# Fitting an Antibody Fv to a Winged Helix-Turn-Helix Regulator

## The surface and the starting design

The surface considered here is a patch where β strands meet the beginning of a helix, with short loops between them. It belongs to a MarR family winged helix-turn-helix transcriptional regulator from an unclassified Paenibacillus; proteins of this family bind DNA to control genes. The patch is chemically mixed, with oily side chains beside acidic, basic and small polar ones.

Target sequence: MAKEMGQVFSSSVKTSCTKLEILCHIHSRTEMNQLELQTLLGVDAAAVTRHLRDLKEQQLIFSRKNENDKRNIIVALTPQGESELTELTRRKELFLDKMTRDFSDEELKVMTSFIARISSNLK

The binder was an antibody Fv, a heavy and a light variable domain, numbered here sequentially along each chain.

Starting design: VH: EVQLQQSGAELVRAGSSVKMSCKASGYDFTNHNMNWVKQRPGQGLEWIGYIFPKNDYTKYNEKFKGKTTLTVDKSSSTAYMQLRSLTSEDSAVYFCARDAVTAESIFLAYWGQGTTLTVSS VL: DIQMTQTTSSLSASLGDRVTISCRASQDASYPYNWYQQKPDGTVSLLIYYTDSLASGVPSRFSGSGSGTDYSLTISNLEQEDIATYFCQQFHGNTFTFGGGTKLEIK

Co-folded model of the target and the binder:
Amino acid sequence: MAKEMGQVFSSSVKTSCTKLEILCHIHSRTEMNQLELQTLLGVDAAAVTRHLRDLKEQQLIFSRKNENDKRNIIVALTPQGESELTELTRRKELFLDKMTRDFSDEELKVMTSFIARISSNLK
Amino acid sequence: EVQLQQSGAELVRAGSSVKMSCKASGYDFTNHNMNWVKQRPGQGLEWIGYIFPKNDYTKYNEKFKGKTTLTVDKSSSTAYMQLRSLTSEDSAVYFCARDAVTAESIFLAYWGQGTTLTVSS
Amino acid sequence: DIQMTQTTSSLSASLGDRVTISCRASQDASYPYNWYQQKPDGTVSLLIYYTDSLASGVPSRFSGSGSGTDYSLTISNLEQEDIATYFCQQFHGNTFTFGGGTKLEIK
């Protein structure tokens, strides 16, 4: 289910959940170093590097080296990345609306509590 | 070939408004930001803002908020800049410019020829 | 808010000279510079991006260098067509900031 939801998200929104999260984090901070991004996302360095490479190929972000620390890669949104983030966020909202269609508020609260309990049991 | 063709020189009175155009060709107009730059006589370049034609997203230099409105017409691949409440400080050449992005850099790769605005008292 | 300073507003040099134009940011290290050329007819074009990368079609006599807050543009063998005004520029916070320009003239 989670893999199928991720695939539908990507086809509907035209980016992955993780890539959109990366864009939002960078936007809120103007720029970020790559190591900060790894910590915030809780994913390994290889996964972050792949996502950043894909976002650079789409011209949504760019990077530079910090001259005071050559290992410190700084990433920032491009003008295109900032411009497209509004549309990507709109598509995400539409996906979430579609996913939760025909659920009542009470059903969503119960589902959230079940997921939280499952998550707690796995700790 | 990317080309940006700007509208002709304007002579307008103080207090009025003006709208100038930048017609783009040679690329997908909807997928690139269009930037605008001001240059007063004998002075340097000053970035005004950009518009993204796909969704009309705009970003302005704070100095130009309230003075400037950026719009596009996607069907004609044309960007517009409107200046309101004109004063002599608005007399300048105005350029449109399309940005370009590499993995490590952002720059204004393609420039229009400029539109000269003269504001008379 | 970044300010970019080109302390030399006008420069005169002879054909064949080596010319250097300087640019300094008021603060911030680590942001690469771009350089633009404005010909006397008003035409503006990209010359250098990312400190030292030549734009397409730019002659190899142009070069850029620098680090931190201090950057420069060098023309190694000045030619008549290099009569122009040169602007440095940084991109930060999704904004473009330009230096004041340096006008280059031939003696």
């Amino acid at each position: 289910m989670a893999k199928e939801m991720g695939q539908v998200f990507s086809s509907s929104v035209k980016t992955s959940c993780t890539k959109l999260e990366i864009l939002c984090h960078i936007h809120s901070r103007t720029e970020m170093n790559q190591l900060e991004l790894q910590t915030l996302l809780g994913v390994d360095a290889a996964a972050v590097t792949r996502h950043l490479r894909d976002l650079k190929e789409q011209q949504l972000i760019f990077s530079r080296k910090n001259e005071n620390d050559k290992r410190n890669i700084i990433v920032a949104l491009t003008p295109q990345g900032e411009s497209e983030l509004t549309e990507l966020t709109r598509r995400k909202e539409l996906f979430l609306d579609k996913m939760t269609r025909d659920f009542s508020d009470e059903e969503l609260k119960v589902m959230t509590s079940f997921i939280a309990r499952i998550s707690s049991n796995l700790k | 070939e990317v080309q940006l063709q700007q509208s002709g020189a304007e002579l307008v009175r103080a207090g009025s408004s003006v709208k100038m155009s930048c017609k783009a060709s040679g690329y997908d107009f909807t997928n690139h930001n269009m930037n605008w730059v001001k240059q007063r006589p004998g002075q340097g370049l000053e970035w005004i803002g950009y518009i993204f034609p796909k969704n009309d997203y705009t970003k302005y230099n704070e100095k130009f908020k309230g003075k400037t409105t950026l719009t596009v017409d996607k069907s004609s691949s044309t960007a517009y800049m409107q200046l309101r409440s004109l004063t002599s400080e608005d007399s300048a050449v105005y350029f449109c410019a399309r940005d370009a992005v590499t993995a490590e850099s952002i720059f204004l790769a393609y420039w229009g020829q400029g539109t000269t605005l003269t504001v008379s008292s | 808010d970044i300010q970019m300073t080109q302390t030399t507003s006008s420069l005169s040099a002879s054909l064949g000279d080596r010319v250097t134009i300087s640019c300094r940011a008021s603060q911030d290290a680590s942001y690469p510079y771009n350089w633009y050329q404005q010909k006397p007819d008003g035409t503006v074009s990209l010359l250098i991006y990312y400190t030292d990368s030549l734009a397409s079609g730019v002659p190899s006599r142009f070069s850029g260098s620098g680090s931190g807050t201090d950057y420069s543009l060098t023309i190694s063998n000045l030619e008549q067509e290099d009569i122009a005004t040169y602007f440095c520029q940084q991109f930060h916070g999704n904004t473009f900031t330009f230096g004041g320009g340096t006008k280059l003239e031939i003696k």

On the target, Phe62, Ser63 and Arg64 lie in one strand and Ile74 to Leu77 in another. Pro79, Gln80, Glu82 and Ser83 belong to the helix that follows. Structures and effects alike were computed by a structure prediction model; no assay tested any of them. The model gave the starting design no trustworthy placement on the target, so its contacts cannot be described. Each variant below was built on the incumbent, the best design up to that point.

## The third heavy loop and its neighbors

The first variant placed serine in place of Ala103, in the heavy chain's third loop (CDR-H3). Predicted affinity increased, and this variant became the incumbent. A confident pose now appeared, in which heavy Ser103 and target Ser63 shared a hydrogen bond between their backbones. Alanine could in principle form the same bond, so the contacts do not show why the serine side chain helped.

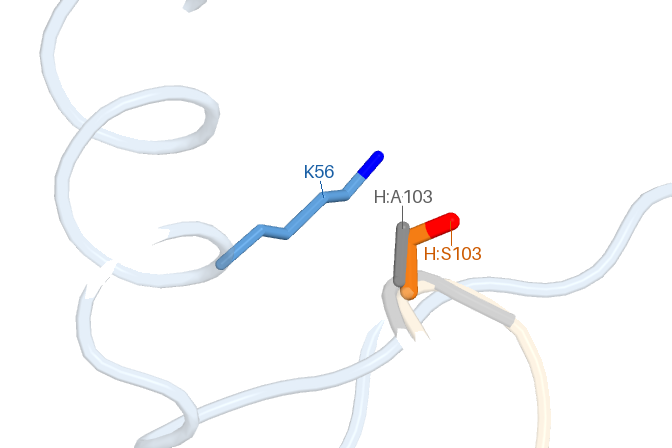
Close-up of serine in place of heavy Ala103, with the old side chain in gray, the new one in orange and target residue Lys56 in blue. In every panel, a dashed line is a polar contact in that particular model; the text follows the consensus of the predictions, so the two can differ.

The next variant combined two mutations: histidine in place of heavy Phe52, in CDR-H2, and tyrosine in place of light Pro32, in CDR-L1. The predicted effect was strongly negative, and the incumbent stayed. Phe52 had rested against target Gln80, Ser83 and Glu84, while Pro32 had only grazed Arg64. The variant had no reliable pose, so its new contacts are unknown. Histidine's greater polarity may have suited the Phe52 site poorly, but the two mutations were not separated.

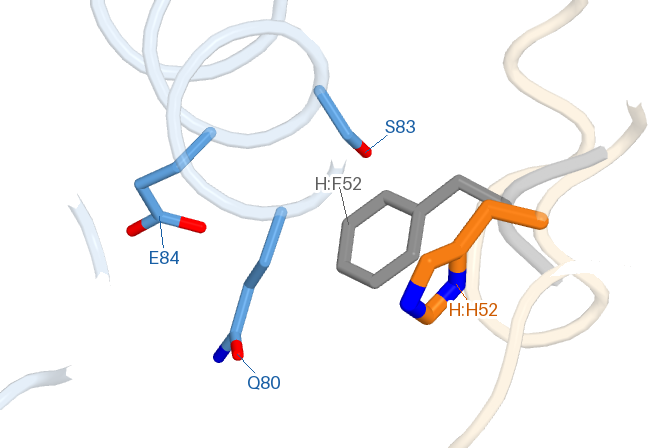
Close-up of histidine in place of heavy Phe52, with target residues Gln80, Ser83 and Glu84.

Aspartate in place of heavy Ser103 came next. Predicted affinity decreased sharply, leaving the incumbent unchanged. The backbone pairing with target Ser63 could no longer be seen, because the model found no dependable pose. Aspartate is bulkier than serine and carries a negative charge, either of which may be unwelcome where the two chains' backbones run so close.

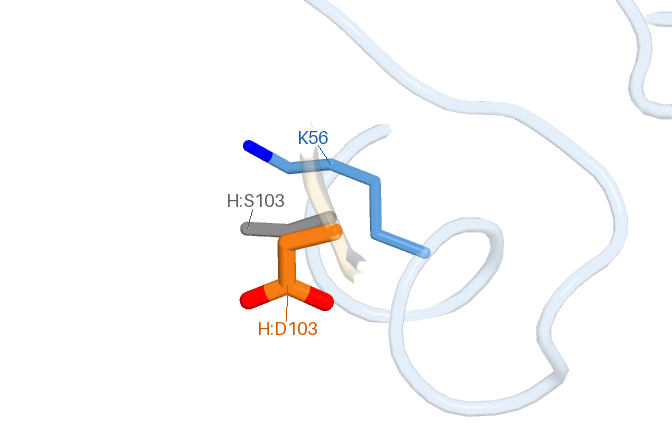
Close-up of aspartate in place of heavy Ser103, with target residue Lys56.

One position along, a variant carried methionine in place of heavy Glu104. Here too the predicted effect was strongly negative, and the incumbent held. Glu104 had made only light contact with target Phe62 and Ser63, and the variant's own pose was unreliable. Such faint contacts do not account for so large a drop. One possibility is the loss of a negative charge close to the basic Arg64.

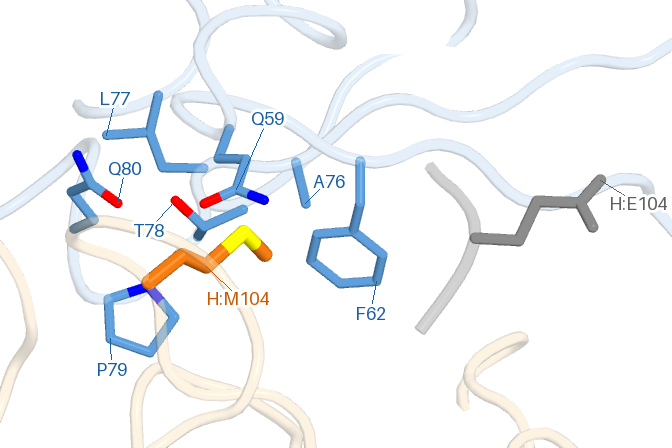
Close-up of methionine in place of heavy Glu104, the variant laid onto the earlier design's pose, with target residues Gln59, Phe62, Ala76, Leu77, Thr78, Pro79 and Gln80.

Another double variant put asparagine in place of heavy Ile106 and glutamine in place of light Pro32. Predicted affinity fell by a large margin, and the incumbent remained. Ile106 had packed against target Phe62, Thr78 and Pro79, whereas Pro32 had again only skimmed Arg64. No confident pose survived. Polar asparagine would be expected to suit that largely oily pocket less well than isoleucine, though the share owed to light Pro32 is unknown.

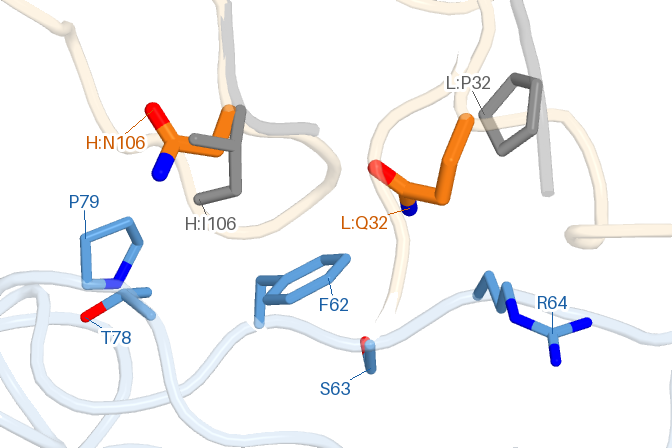
Close-up of asparagine in place of heavy Ile106 and glutamine in place of light Pro32, the variant laid onto the earlier design's pose, with target residues Phe62, Ser63, Arg64, Thr78 and Pro79.

## The second light loop and the first heavy loop

In the light chain's second loop (CDR-L2), glutamine took the place of Ala55. Predicted affinity was essentially unchanged, so the incumbent was kept. Neither side chain made a lasting contact with the target, which fits the flat result: this position appears to lie outside the working interface.

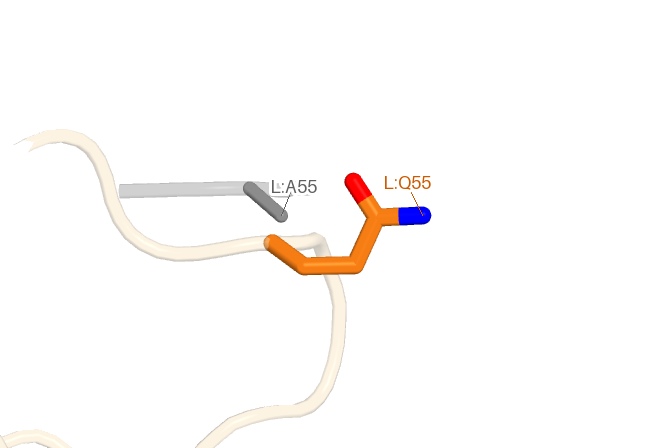
Close-up of glutamine in place of light Ala55, where no target residue is close enough to be drawn.

In CDR-H1, valine replaced heavy Asn33. The predicted effect was strongly positive, and the variant became the incumbent. Asn33 had used its side chain to hydrogen-bond with the backbone of target Pro79 and with Ser83, while also packing on Pro79. Valine gave up both bonds and kept the packing. Elsewhere, heavy Asn55 gained a hydrogen bond to Ser83, and light Asn94 exchanged one with Glu82 for one to the backbone of Leu77. A nonpolar side chain probably suits the face of Pro79 better than an amide does.

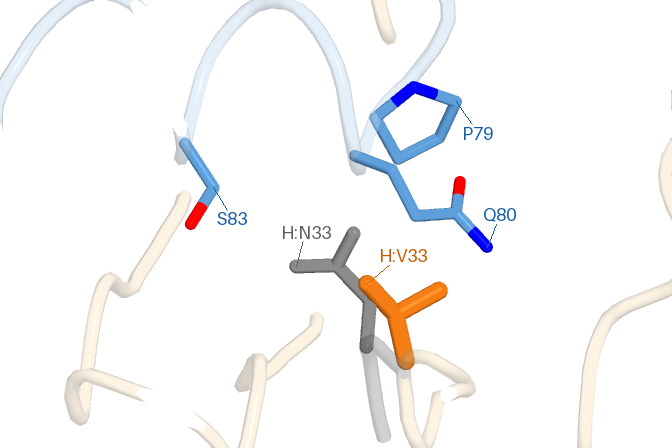
Close-up of valine in place of heavy Asn33, with target residues Pro79, Gln80 and Ser83.

## Both chains across the helix and strands

The following variant paired alanine in place of heavy Ser105, in CDR-H3, with glutamine in place of light Asn94, in CDR-L3. Predicted affinity increased, making this the new incumbent. Position 105 touched target Phe62 only faintly before and after. Glutamine kept both of asparagine's contacts, a side-chain hydrogen bond to the backbone of Leu77 and packing on Glu82. Meanwhile heavy Tyr50 lost a hydrogen bond to Glu82, heavy Asn55 lost its bond to Ser83, and light Tyr31 moved off Phe62. The contacts therefore do not explain the gain, nor can it be assigned to either mutation.

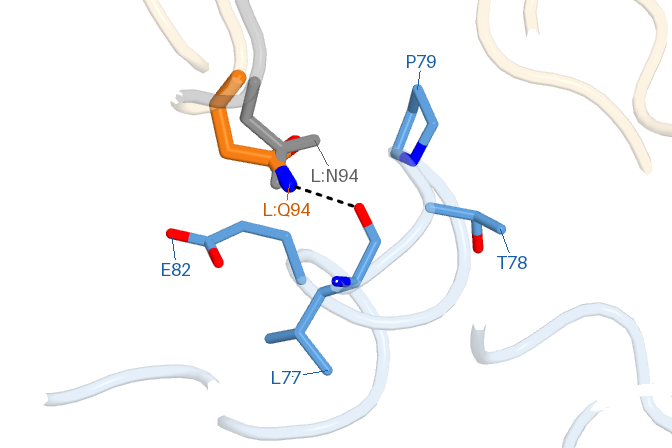
Close-up of glutamine in place of light Asn94, with target residues Leu77, Thr78, Pro79 and Glu82.

Valine in place of heavy Phe52 was then joined with lysine in place of light Ser30, in CDR-L1. The predicted effect was positive, and the incumbent changed again. Val52 packed on target Pro79 and Ser83, where phenylalanine had covered Gln80, Ser83 and Glu84. Ser30 had bonded to and packed on Glu67; Lys30 instead formed a salt bridge with Glu31, packed on Ile74 and made a hydrogen bond to Arg64 through its own backbone. Heavy Asn31, Val33 and Tyr57 gained contacts with the helix, although heavy Lys54 lost a salt bridge with Glu84. Pairing a positive lysine with a negative glutamate is a plausible source of the gain, but the mutations were not tested apart.

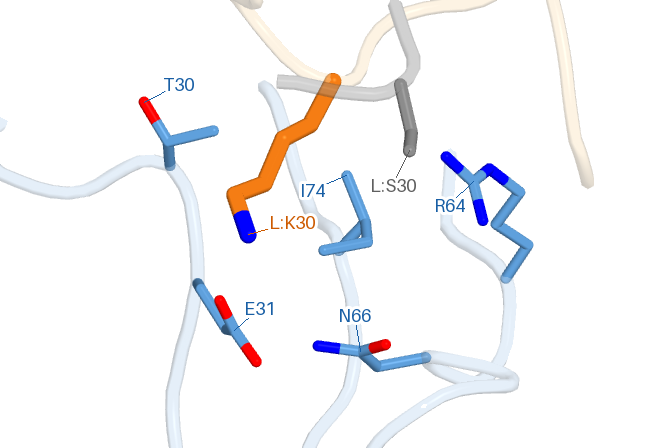
Close-up of lysine in place of light Ser30, the old binder laid onto the new pose, with target residues Thr30, Glu31, Arg64, Asn66 and Ile74.

A single mutation in CDR-L3 followed, leucine in place of light Phe91. Predicted affinity decreased, and the incumbent stayed. Phe91 had packed on both target Phe62 and Pro79; leucine retained only Phe62. New contacts elsewhere, including a hydrogen bond from heavy Asn55 to Ser83, did not offset the change. The smaller, nonaromatic side chain probably covered too little of the oily surface.

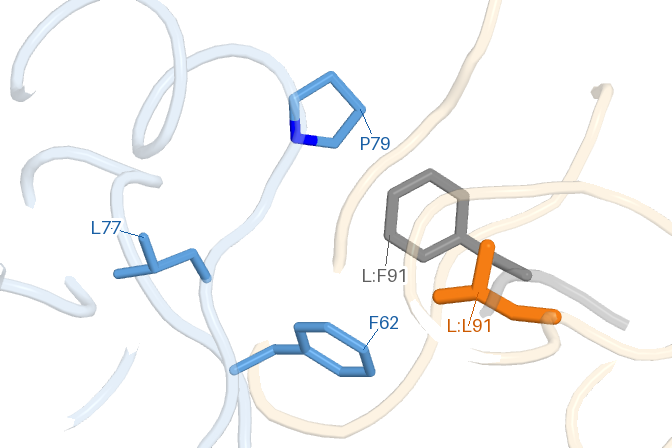
Close-up of leucine in place of light Phe91, with target residues Phe62, Leu77 and Pro79.

## The third heavy loop and the second light loop

Returning to CDR-H3, a variant carried serine in place of heavy Thr102 and proline in place of heavy Ile106. The predicted effect was negative, so the incumbent was retained. Thr102 had hardly met the target, but Ile106 had packed on Phe62 and Pro79, and proline kept only Phe62. The backbone pairing between heavy Ser103 and target Ser63 disappeared, as did the salt bridge from light Lys30 to Glu31. A new salt bridge between heavy Glu104 and Arg64 did not make up for these losses. Proline's rigidity may have disturbed the loop, though the two mutations were made together.

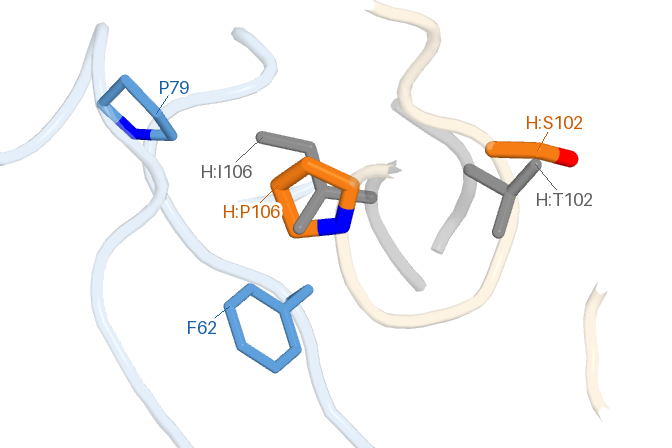
Close-up of proline in place of heavy Ile106 and serine in place of heavy Thr102, with target residues Phe62 and Pro79.

In CDR-L2, alanine was substituted for light Tyr50. Predicted affinity decreased and the incumbent kept its place. The tyrosine had packed on target Arg64, while alanine reached nothing steadily. Light Lys30 also lost its salt bridge with Glu31 and its packing on Ile74. The loss of that charge pairing may have contributed to the decline.

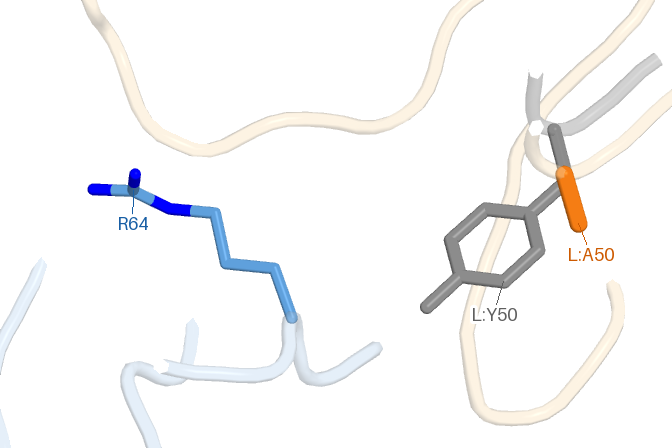
Close-up of alanine in place of light Tyr50, with target residue Arg64.

The next variant joined proline in place of heavy Tyr50, in CDR-H2, to methionine in place of heavy Ile106. The predicted effect was strongly negative, and the incumbent was unchanged. Locally, little seemed amiss: Pro50 still packed on target Pro79, and Met106 touched Phe62, Thr78 and Pro79. Farther away, heavy Tyr57 lost Thr86, and light Lys30 lost both Glu31 and Ile74. The broken salt bridge may be part of the cause, but the contacts do not fully explain so large a drop.

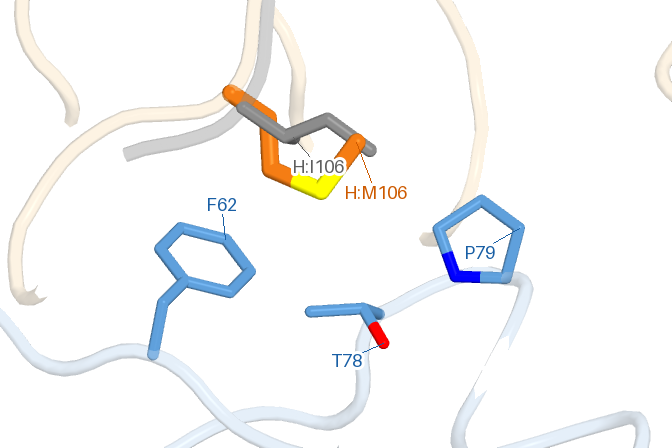
Close-up of methionine in place of heavy Ile106, with target residues Phe62, Thr78 and Pro79.

Light Tyr50 was also replaced by asparagine. Predicted affinity stayed about the same, and the incumbent was not displaced. Like alanine, asparagine lost the packing on target Arg64, but this time heavy Glu104 packed on that arginine and the Lys30 salt bridge persisted. Those contacts may have compensated, which suggests that the tyrosine's own contact is not indispensable.

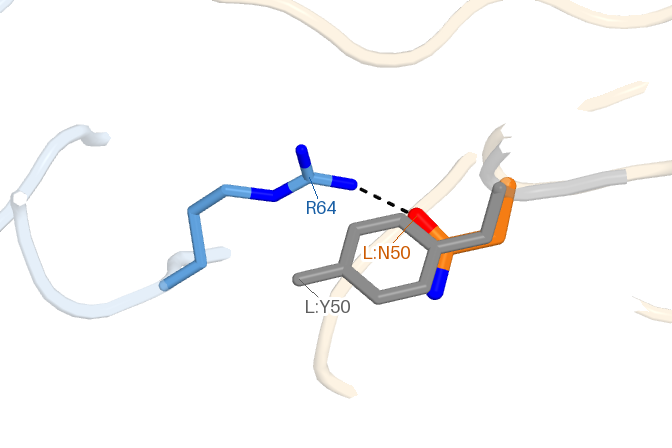
Close-up of asparagine in place of light Tyr50, with target residue Arg64.

The best design overall was therefore the variant that introduced heavy Val52 and light Lys30, which also carried heavy Ser103, Val33 and Ala105 and light Gln94. Its predicted affinity was far above that of the start, and its modelled interface was confident.

Final design: VH: EVQLQQSGAELVRAGSSVKMSCKASGYDFTNHVMNWVKQRPGQGLEWIGYIVPKNDYTKYNEKFKGKTTLTVDKSSSTAYMQLRSLTSEDSAVYFCARDAVTSEAIFLAYWGQGTTLTVSS VL: DIQMTQTTSSLSASLGDRVTISCRASQDAKYPYNWYQQKPDGTVSLLIYYTDSLASGVPSRFSGSGSGTDYSLTISNLEQEDIATYFCQQFHGQTFTFGGGTKLEIK

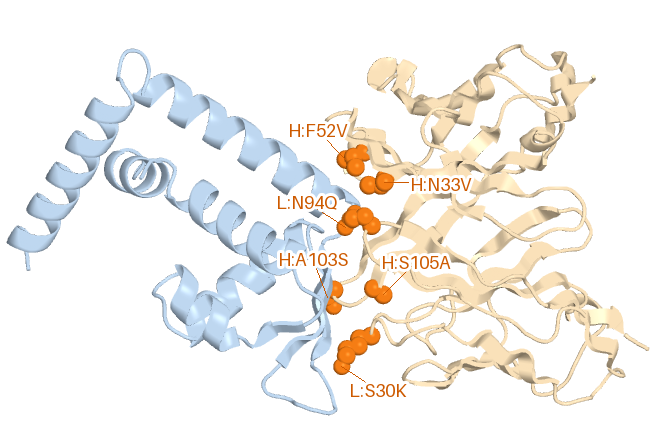
The whole final complex, with the target in pale blue, the binder in pale orange and the side chains that differ from the start as orange spheres.

## What this target wants from a binder

Around Phe62 and Pro79, the predictions favor nonpolar side chains. The clearest evidence comes from single mutations: valine over asparagine at heavy 33, and phenylalanine over leucine at light 91. Isoleucine is the favored choice at heavy 106, since asparagine, proline and methionine all accompanied losses, but each arrived with a second mutation. Heavy 52 appears to accept valine and perhaps not histidine, with the same caution.

Beside Ser63, the predictions favor a small, uncharged residue at heavy 103, serine above all, and glutamate rather than methionine at heavy 104, near Arg64. On the light chain, Lys30 suits acidic Glu31. Every variant that lost this salt bridge was predicted to bind less well, although its own benefit was never isolated. Gln94 can serve the backbone of Leu77, as asparagine did before it. Light 50 tolerates asparagine better than alanine, and light 55 seems free to vary.

The predictions advise against a negative charge at heavy 103 and a smaller side chain at light 91. They also caution against counting hydrogen bonds: heavy Asn33 gave up two in a strongly favorable change, and the bond between heavy Asn55 and Ser83 appeared in several weaker variants.